The target is a DUF2750 domain-containing protein from Bacillota.

Target sequence: MINKELEAVIKLPANKRYEYFIKKVVDFEEVWGLYHDGWAISQDDTGKMLMPFWPKKEFAELCSIEEWSDYTPKSIDLDEFINDWLPGIKKDGYKLSIFWNNNDSAVLEVDTLLRDLETELEKY

Starting nanobody, numbered sequentially rather than by an antibody scheme: QVQLQESGGGLVQPGGSLRLSCAASGFTFSDYRMYWVRQAPGEGREWVSVINQEGETIYYADSVKGRFTIARDNVKNTLYLLMDSLKSDDTAVYYCAAFYADKNGKAGRLHWGQGTQVTVSS

The predicted pose of the binder on its target:
């Protein structure tokens, strides 16, 4: 079950992986990053710094390769993510890389993710 | 061991100029994209400027565009920030940072210097 879902989801276009992220993060109430003496970061084509996040441990673990090979998945409670992390990420001048799959991700502003998470949370 | 050491900070009057340097050692400097980042008391970090490995692609924050110039010397392994027309809002600790990315240019690792204080006061 998990292996079949993982294989199918990882191959989706970035916008569909973003929709999956929103639903799963709200459903499971946690967000995943990669950690090794600090949280993983990436960049876009212009050098803007990004913080990467994943909907599940297994998806983050697939990305612990190359420069991130010594990083391990680490979870963040959804309430902490919304109330503390996203405001701090915005203040520190980062954008977001949602659901990197070793090829692409959804790249967006903090305020966009916050609105989409709050909208999904209204369904509960 | 990646080592970055900033220098050249100090006290300067509004309208003045300063040149910051960041000496790099323990890595192949020319393989890294380099940043200047500043943090004022009680503020978040502002990513002031970035310069690519070859020194050909450069970006500036809007707050410093036209006043600051980033440069690198890959022979001396040194990053520079030339700051002109300084204003009180430029008062901050300035850090250099080095980013090494994977083959896709996306996933990477960031290393920080210790910071140098710049104070602009009338």

All structures are modeled, and every statement about binding is a prediction drawn from those models rather than a measurement.

Trial 1 makes the swap G108Q in the binder's CDR3, which is predicted to impair binding. In the starting design, the backbone of G108 hydrogen-bonds to target W68. The glutamine variant cannot be placed reliably on the target, so its contacts are unknown. Glycine may allow a close approach or a loop shape that a side chain hinders. The starting design remains the incumbent, the best variant so far.

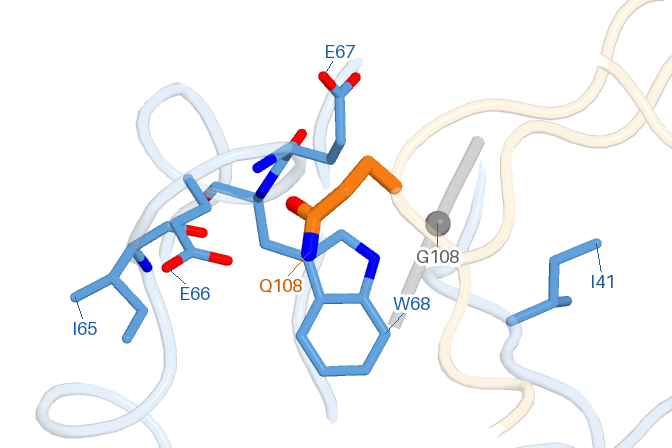
G108Q laid onto the earlier pose near target I41, E67 and W68, with the old side chain gray, the new one orange and target residues blue. The close-ups each come from a single predicted structure, whose polar contacts are dashed; the discussion ignores those that don't recur across predictions.

Trial 2, K106Y in CDR3, leaves predicted binding about the same. The lysine forms a salt bridge with target D45 and rests against target W100. Tyrosine gives up the salt bridge but hydrogen-bonds to target S42 and S97, contacts W68 and W100, and preserves the backbone hydrogen bond with target Q43. The new interactions plausibly offset the lost charge pair. The incumbent keeps K106.

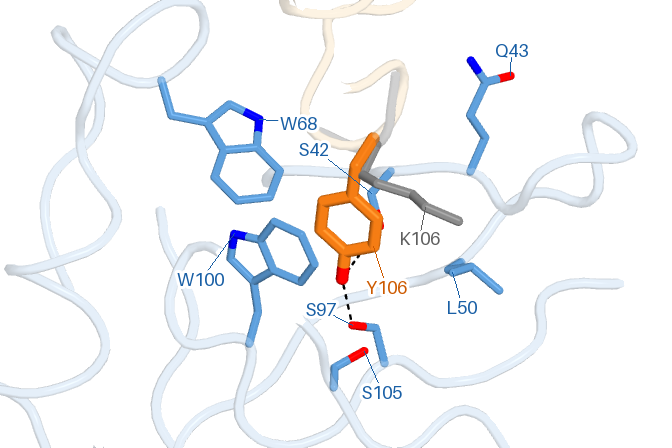
K106Y with target S42, Q43, W68, S97 and W100.

In trial 3, the CDR2 swap I58L is favored by the calculation. Isoleucine has no steady contact with the target, whereas leucine lies against target T46, and the neighboring binder Y59 gains contacts with target G47 and K48. The two side chains are equal in size, so moving the branch point away from the backbone probably gives a better fit to this stretch of the target. L58 is carried forward.

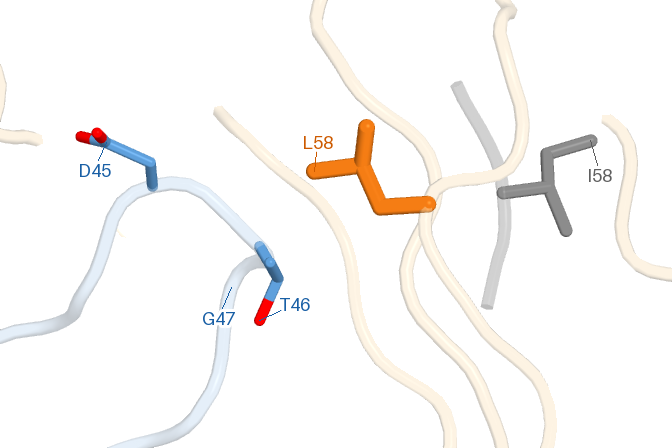
I58L beside target D45, T46 and G47.

Trial 4 combines R33N in CDR1 with Y100R in CDR3 and is predicted to strengthen binding. The shorter N33 still hydrogen-bonds to target Q43, though it lacks the arginine's packing against that residue. At binder position 100, a tyrosine resting on target E67 becomes an arginine that forms a salt bridge with it. Binder R109 also gains contact with target Y71. The new charge pair is an appealing explanation, but neither swap is tested alone. Both enter the incumbent.

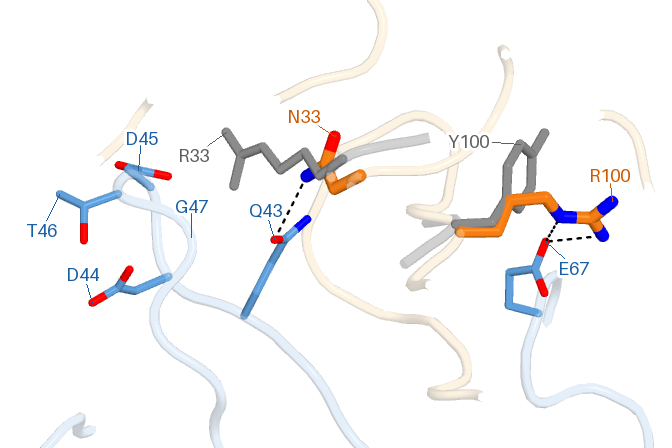
R33N and Y100R with target Q43, G47 and E67.

Trial 5 pairs the CDR3 swaps K106W and A107M and comes out behind in the prediction. Tryptophan contacts target D44, L50, W100 and V107, but loses both the salt bridge to target D45 and the backbone pairing with Q43. Methionine keeps the alanine's contact with target W68 and also reaches I65. The added hydrophobic contact seemingly fails to repay the lost polar bonds, although the effects of the two swaps cannot be separated. Neither is kept.

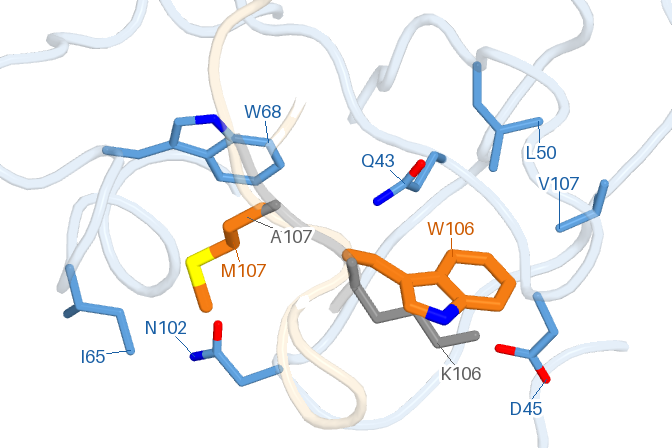
K106W and A107M among target Q43, D45, L50, I65, W68 and V107.

Trial 6 introduces F99R in CDR3, and the calculation strongly disfavors it. The phenylalanine ring lies across target I41, S42, Q43 and M49. No trustworthy pose emerges for the arginine variant, so any explanation rests on the old contacts: a flexible, charged side chain is probably a poor substitute for a ring beside the nonpolar I41 and M49. The incumbent retains F99.

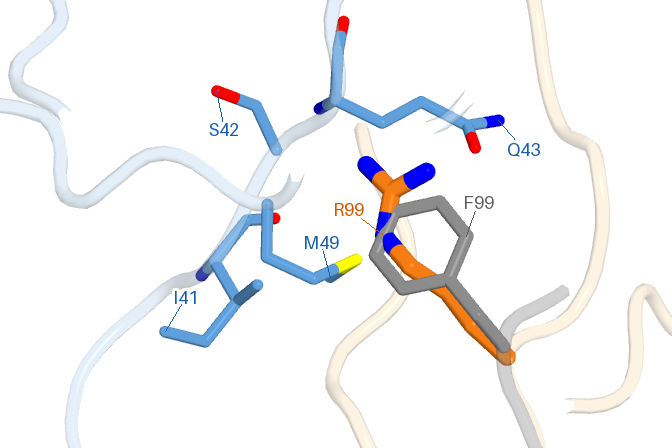
F99R laid onto the earlier pose, with target I41, S42, Q43 and M49.

In trial 7, F99I and G108L, both in CDR3, are together predicted to weaken binding greatly. Of the phenylalanine's target partners, isoleucine retains only M49. L108 touches target E67 but lacks the hydrogen bonds that the incumbent's glycine backbone makes to target I41 and W68. Binder K106 also loses its backbone pairing with target Q43. Reduced packing and a disturbed loop may both contribute, in unknown proportions. The incumbent is unchanged.

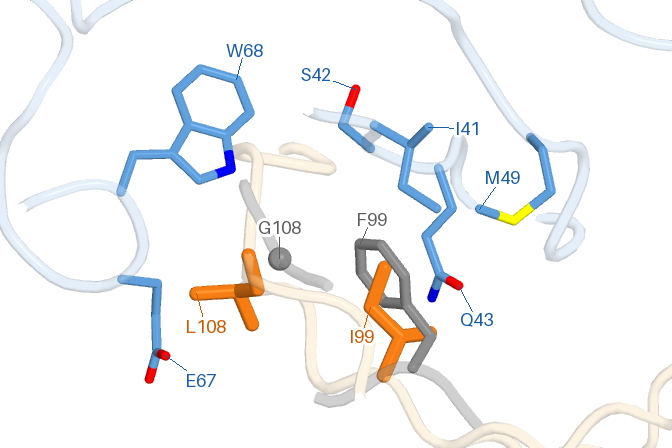
F99I and G108L with target I41, Q43, M49, E67 and W68.

Trial 8 makes the CDR1 swap N33Y, which is predicted to improve binding. The asparagine's hydrogen bond to target Q43 gives way to tyrosine packing against the same residue. In CDR3, binder D102 and K103 gain contact with target E66, including a hydrogen bond from the K103 backbone. A broad ring may suit Q43 better than a small polar group does, and some of the benefit may be indirect. Y33 joins the incumbent.

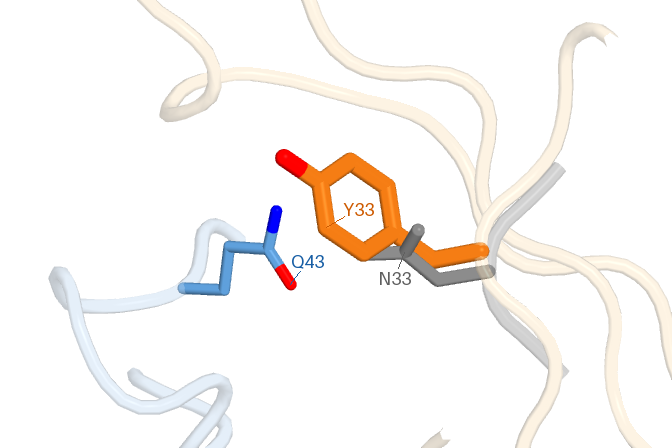
N33Y next to target Q43.

Trial 9, K106L in CDR3, is disfavored by the calculation. Leucine keeps the backbone pairing with target Q43 and contacts target D44 and W100, but it cannot form the salt bridge to D45. Nearby, the backbones of binder K103 and G105 lose hydrogen bonds to target E66 and Q43, respectively. Unlike tyrosine in trial 2, leucine offers no polar bonds in exchange for the charge pair, which may explain the difference. K106 stays.

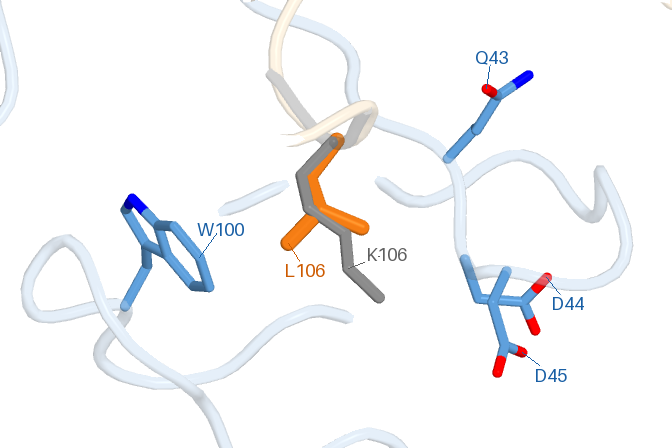
K106L with target Q43, D44, D45 and W100.

With V50Y in CDR2, trial 10 comes out far behind in the prediction. Valine only grazes target T46 and G47. Tyrosine sits against G47, but binder L58 loses contact with target T46, binder Y59 loses target G47, and the framework's R45 trades a backbone bond with target K91 for one with D92. The larger ring likely crowds a close-fitting region and displaces its neighbors. The swap is dropped.

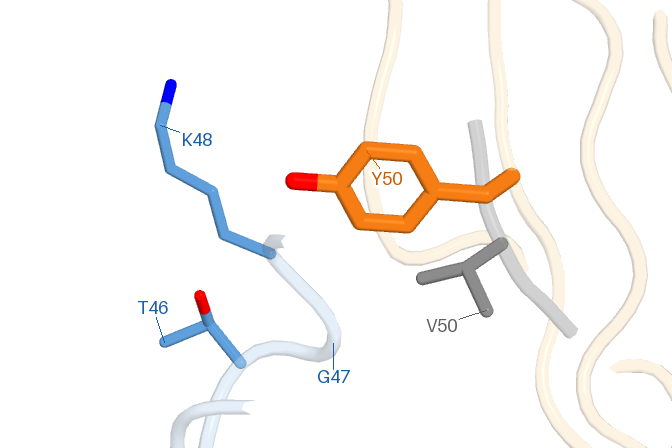
V50Y beside target T46, G47 and K48.

Trial 11 joins Y33N in CDR1 to F99M in CDR3 and is predicted to impair binding severely. N33 recovers its hydrogen bond to target Q43, while methionine keeps target I41, S42 and Q43 but loses M49. The pose shifts, and binder Y35 loses its hydrogen bond to target Q43 and its packing against G47. Trial 8 already ranks asparagine below tyrosine, and losing the ring at position 99 may add to that cost. Neither swap is carried forward.

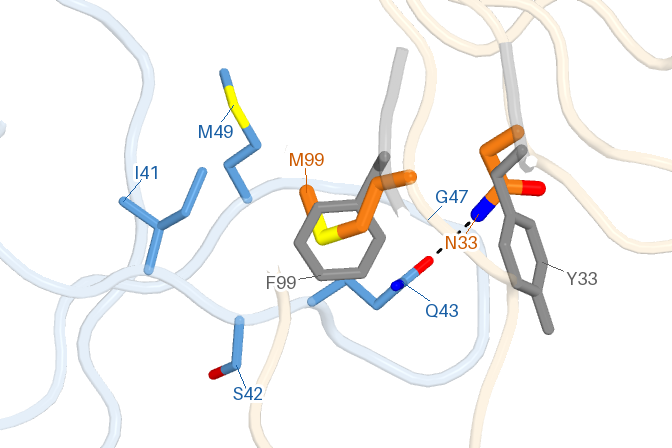
Y33N and F99M with target I41, S42, Q43, G47 and M49.

Trial 12 places G108K in CDR3, a swap predicted to weaken binding. Lysine forms a salt bridge with target D70, contacts E67 and Y71, and hydrogen-bonds through its backbone to Y71. However, the glycine's bonds to target I41 and W68 disappear, as does the salt bridge between binder R100 and target E67. Taken with the glutamine and leucine variants, this suggests that the loop sits best with no side chain here. The incumbent keeps G108.

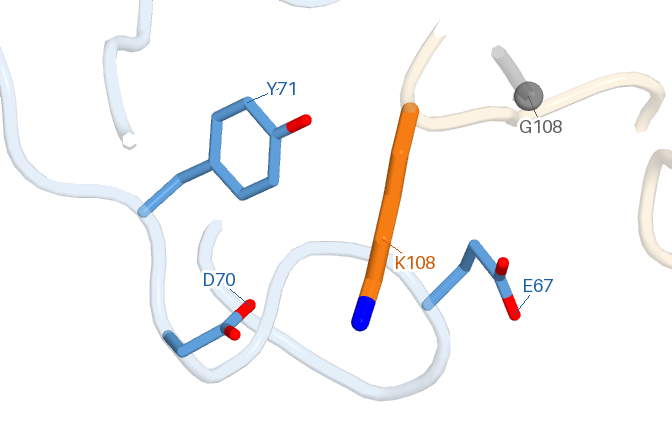
G108K, with the old binder laid onto the new pose, near target E67, D70 and Y71.

In trial 13, the CDR3 swap L110Q is heavily disfavored by the calculation. Leucine contacts target I41 and M49, the same nonpolar pair that binder F99 covers, whereas glutamine reaches only I41. The change in contacts is modest for so large an effect, but partly burying a polar amide against a hydrophobic surface could be costly in itself. L110 is retained.

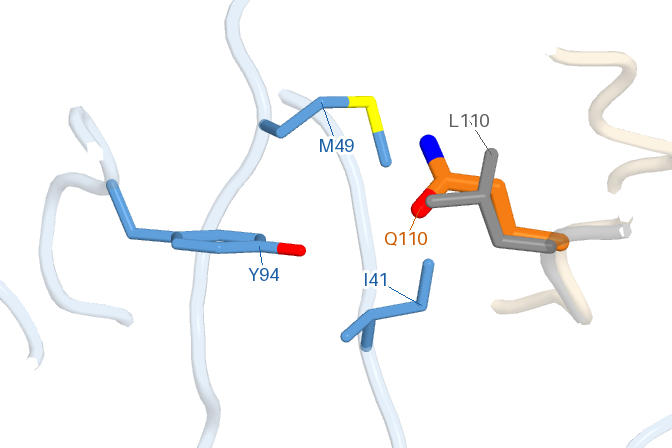
L110Q with target I41, M49 and Y94.

Trial 14, R109K in CDR3, comes out roughly level in the prediction. Lysine preserves the salt bridge with target D70 and the packing against Y71, while giving up the arginine's hydrogen bonds to target Y71 and the E67 backbone. A positive charge on a long side chain therefore appears to supply most of what this position contributes. The incumbent continues with R109.

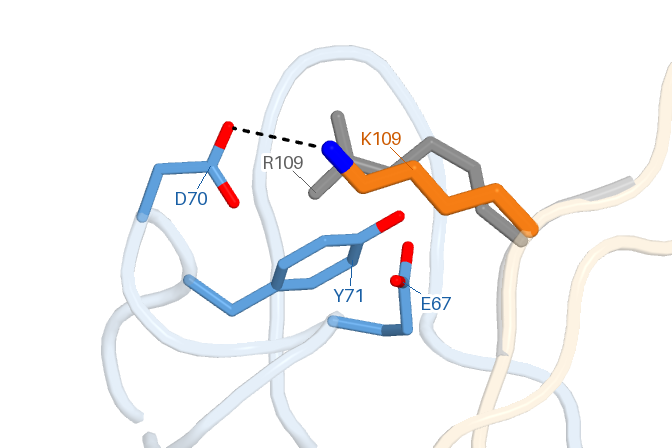
R109K beside target E67, D70 and Y71.

Trial 15 makes the CDR1 swap Y33T, which is predicted to weaken binding sharply. Tyrosine lies against target Q43, which the short threonine scarcely reaches. CDR3 changes too: binder R100 loses packing against target E67, K103 its salt bridge with target E66, and G105 its backbone bond to target Q43. Threonine offers neither the tyrosine's surface nor the asparagine's hydrogen bond, and a firm contact here may help seat CDR3. Y33 stays.

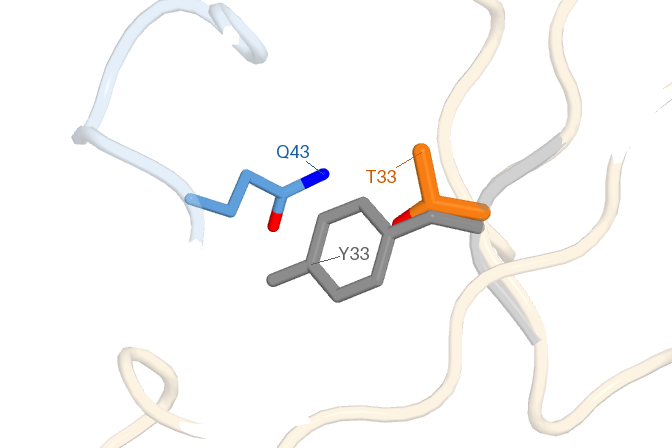
Y33T next to target Q43.

The best design overall is the incumbent from trial 8, which differs from the start by R33Y, I58L and Y100R. It comes out far ahead of the start in the prediction, and its interface is modeled with confidence.

Final sequence: QVQLQESGGGLVQPGGSLRLSCAASGFTFSDYYMYWVRQAPGEGREWVSVINQEGETLYYADSVKGRFTIARDNVKNTLYLLMDSLKSDDTAVYYCAAFRADKNGKAGRLHWGQGTQVTVSS

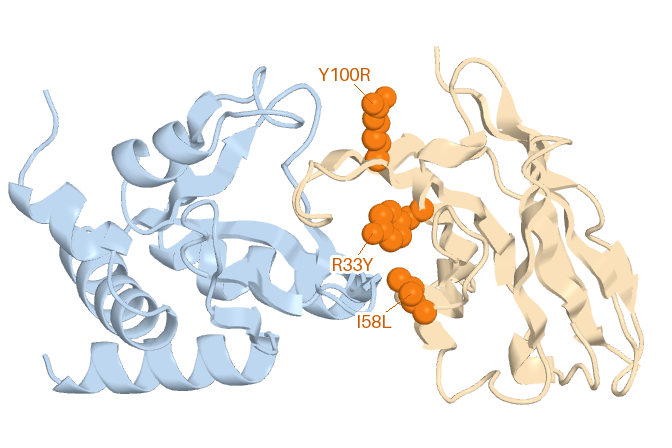
The final complex, with the target pale blue, the binder pale orange and the side chains from R33Y, I58L and Y100R as orange spheres.

The predictions favor a binder that covers target I41 and M49 with well-fitting hydrophobic side chains, here phenylalanine at position 99 and leucine at 110. Binder Y35 and W47 also contact M49, although no trial varies them. Against target Q43, tyrosine is the preferred residue among those tried at binder position 33. Beside target T46 and G47, the calculation favors leucine over isoleucine at binder position 58 and the compact valine over tyrosine at 50.

Around this core, the favored design meets the target's acidic residues with positive charges: binder K106 with target D45, R100 with E67, K103 with E66 and R109 with D70. The individual contributions of R100 and K103 are not isolated. Lysine serves about as well at 109, as does a hydrogen-bonding tyrosine at 106. The CDR3 backbone also appears important, bonding from position 106 to target Q43 and from G108 to target I41 and W68.

The predictions argue against a side chain at binder position 108, loss of the ring at 99, a polar residue at 110, bulk at 50, a short side chain at 33 and a purely hydrophobic one at 106. New contacts tend not to help when they come at the cost of the backbone bonds and packing that already seat the loops.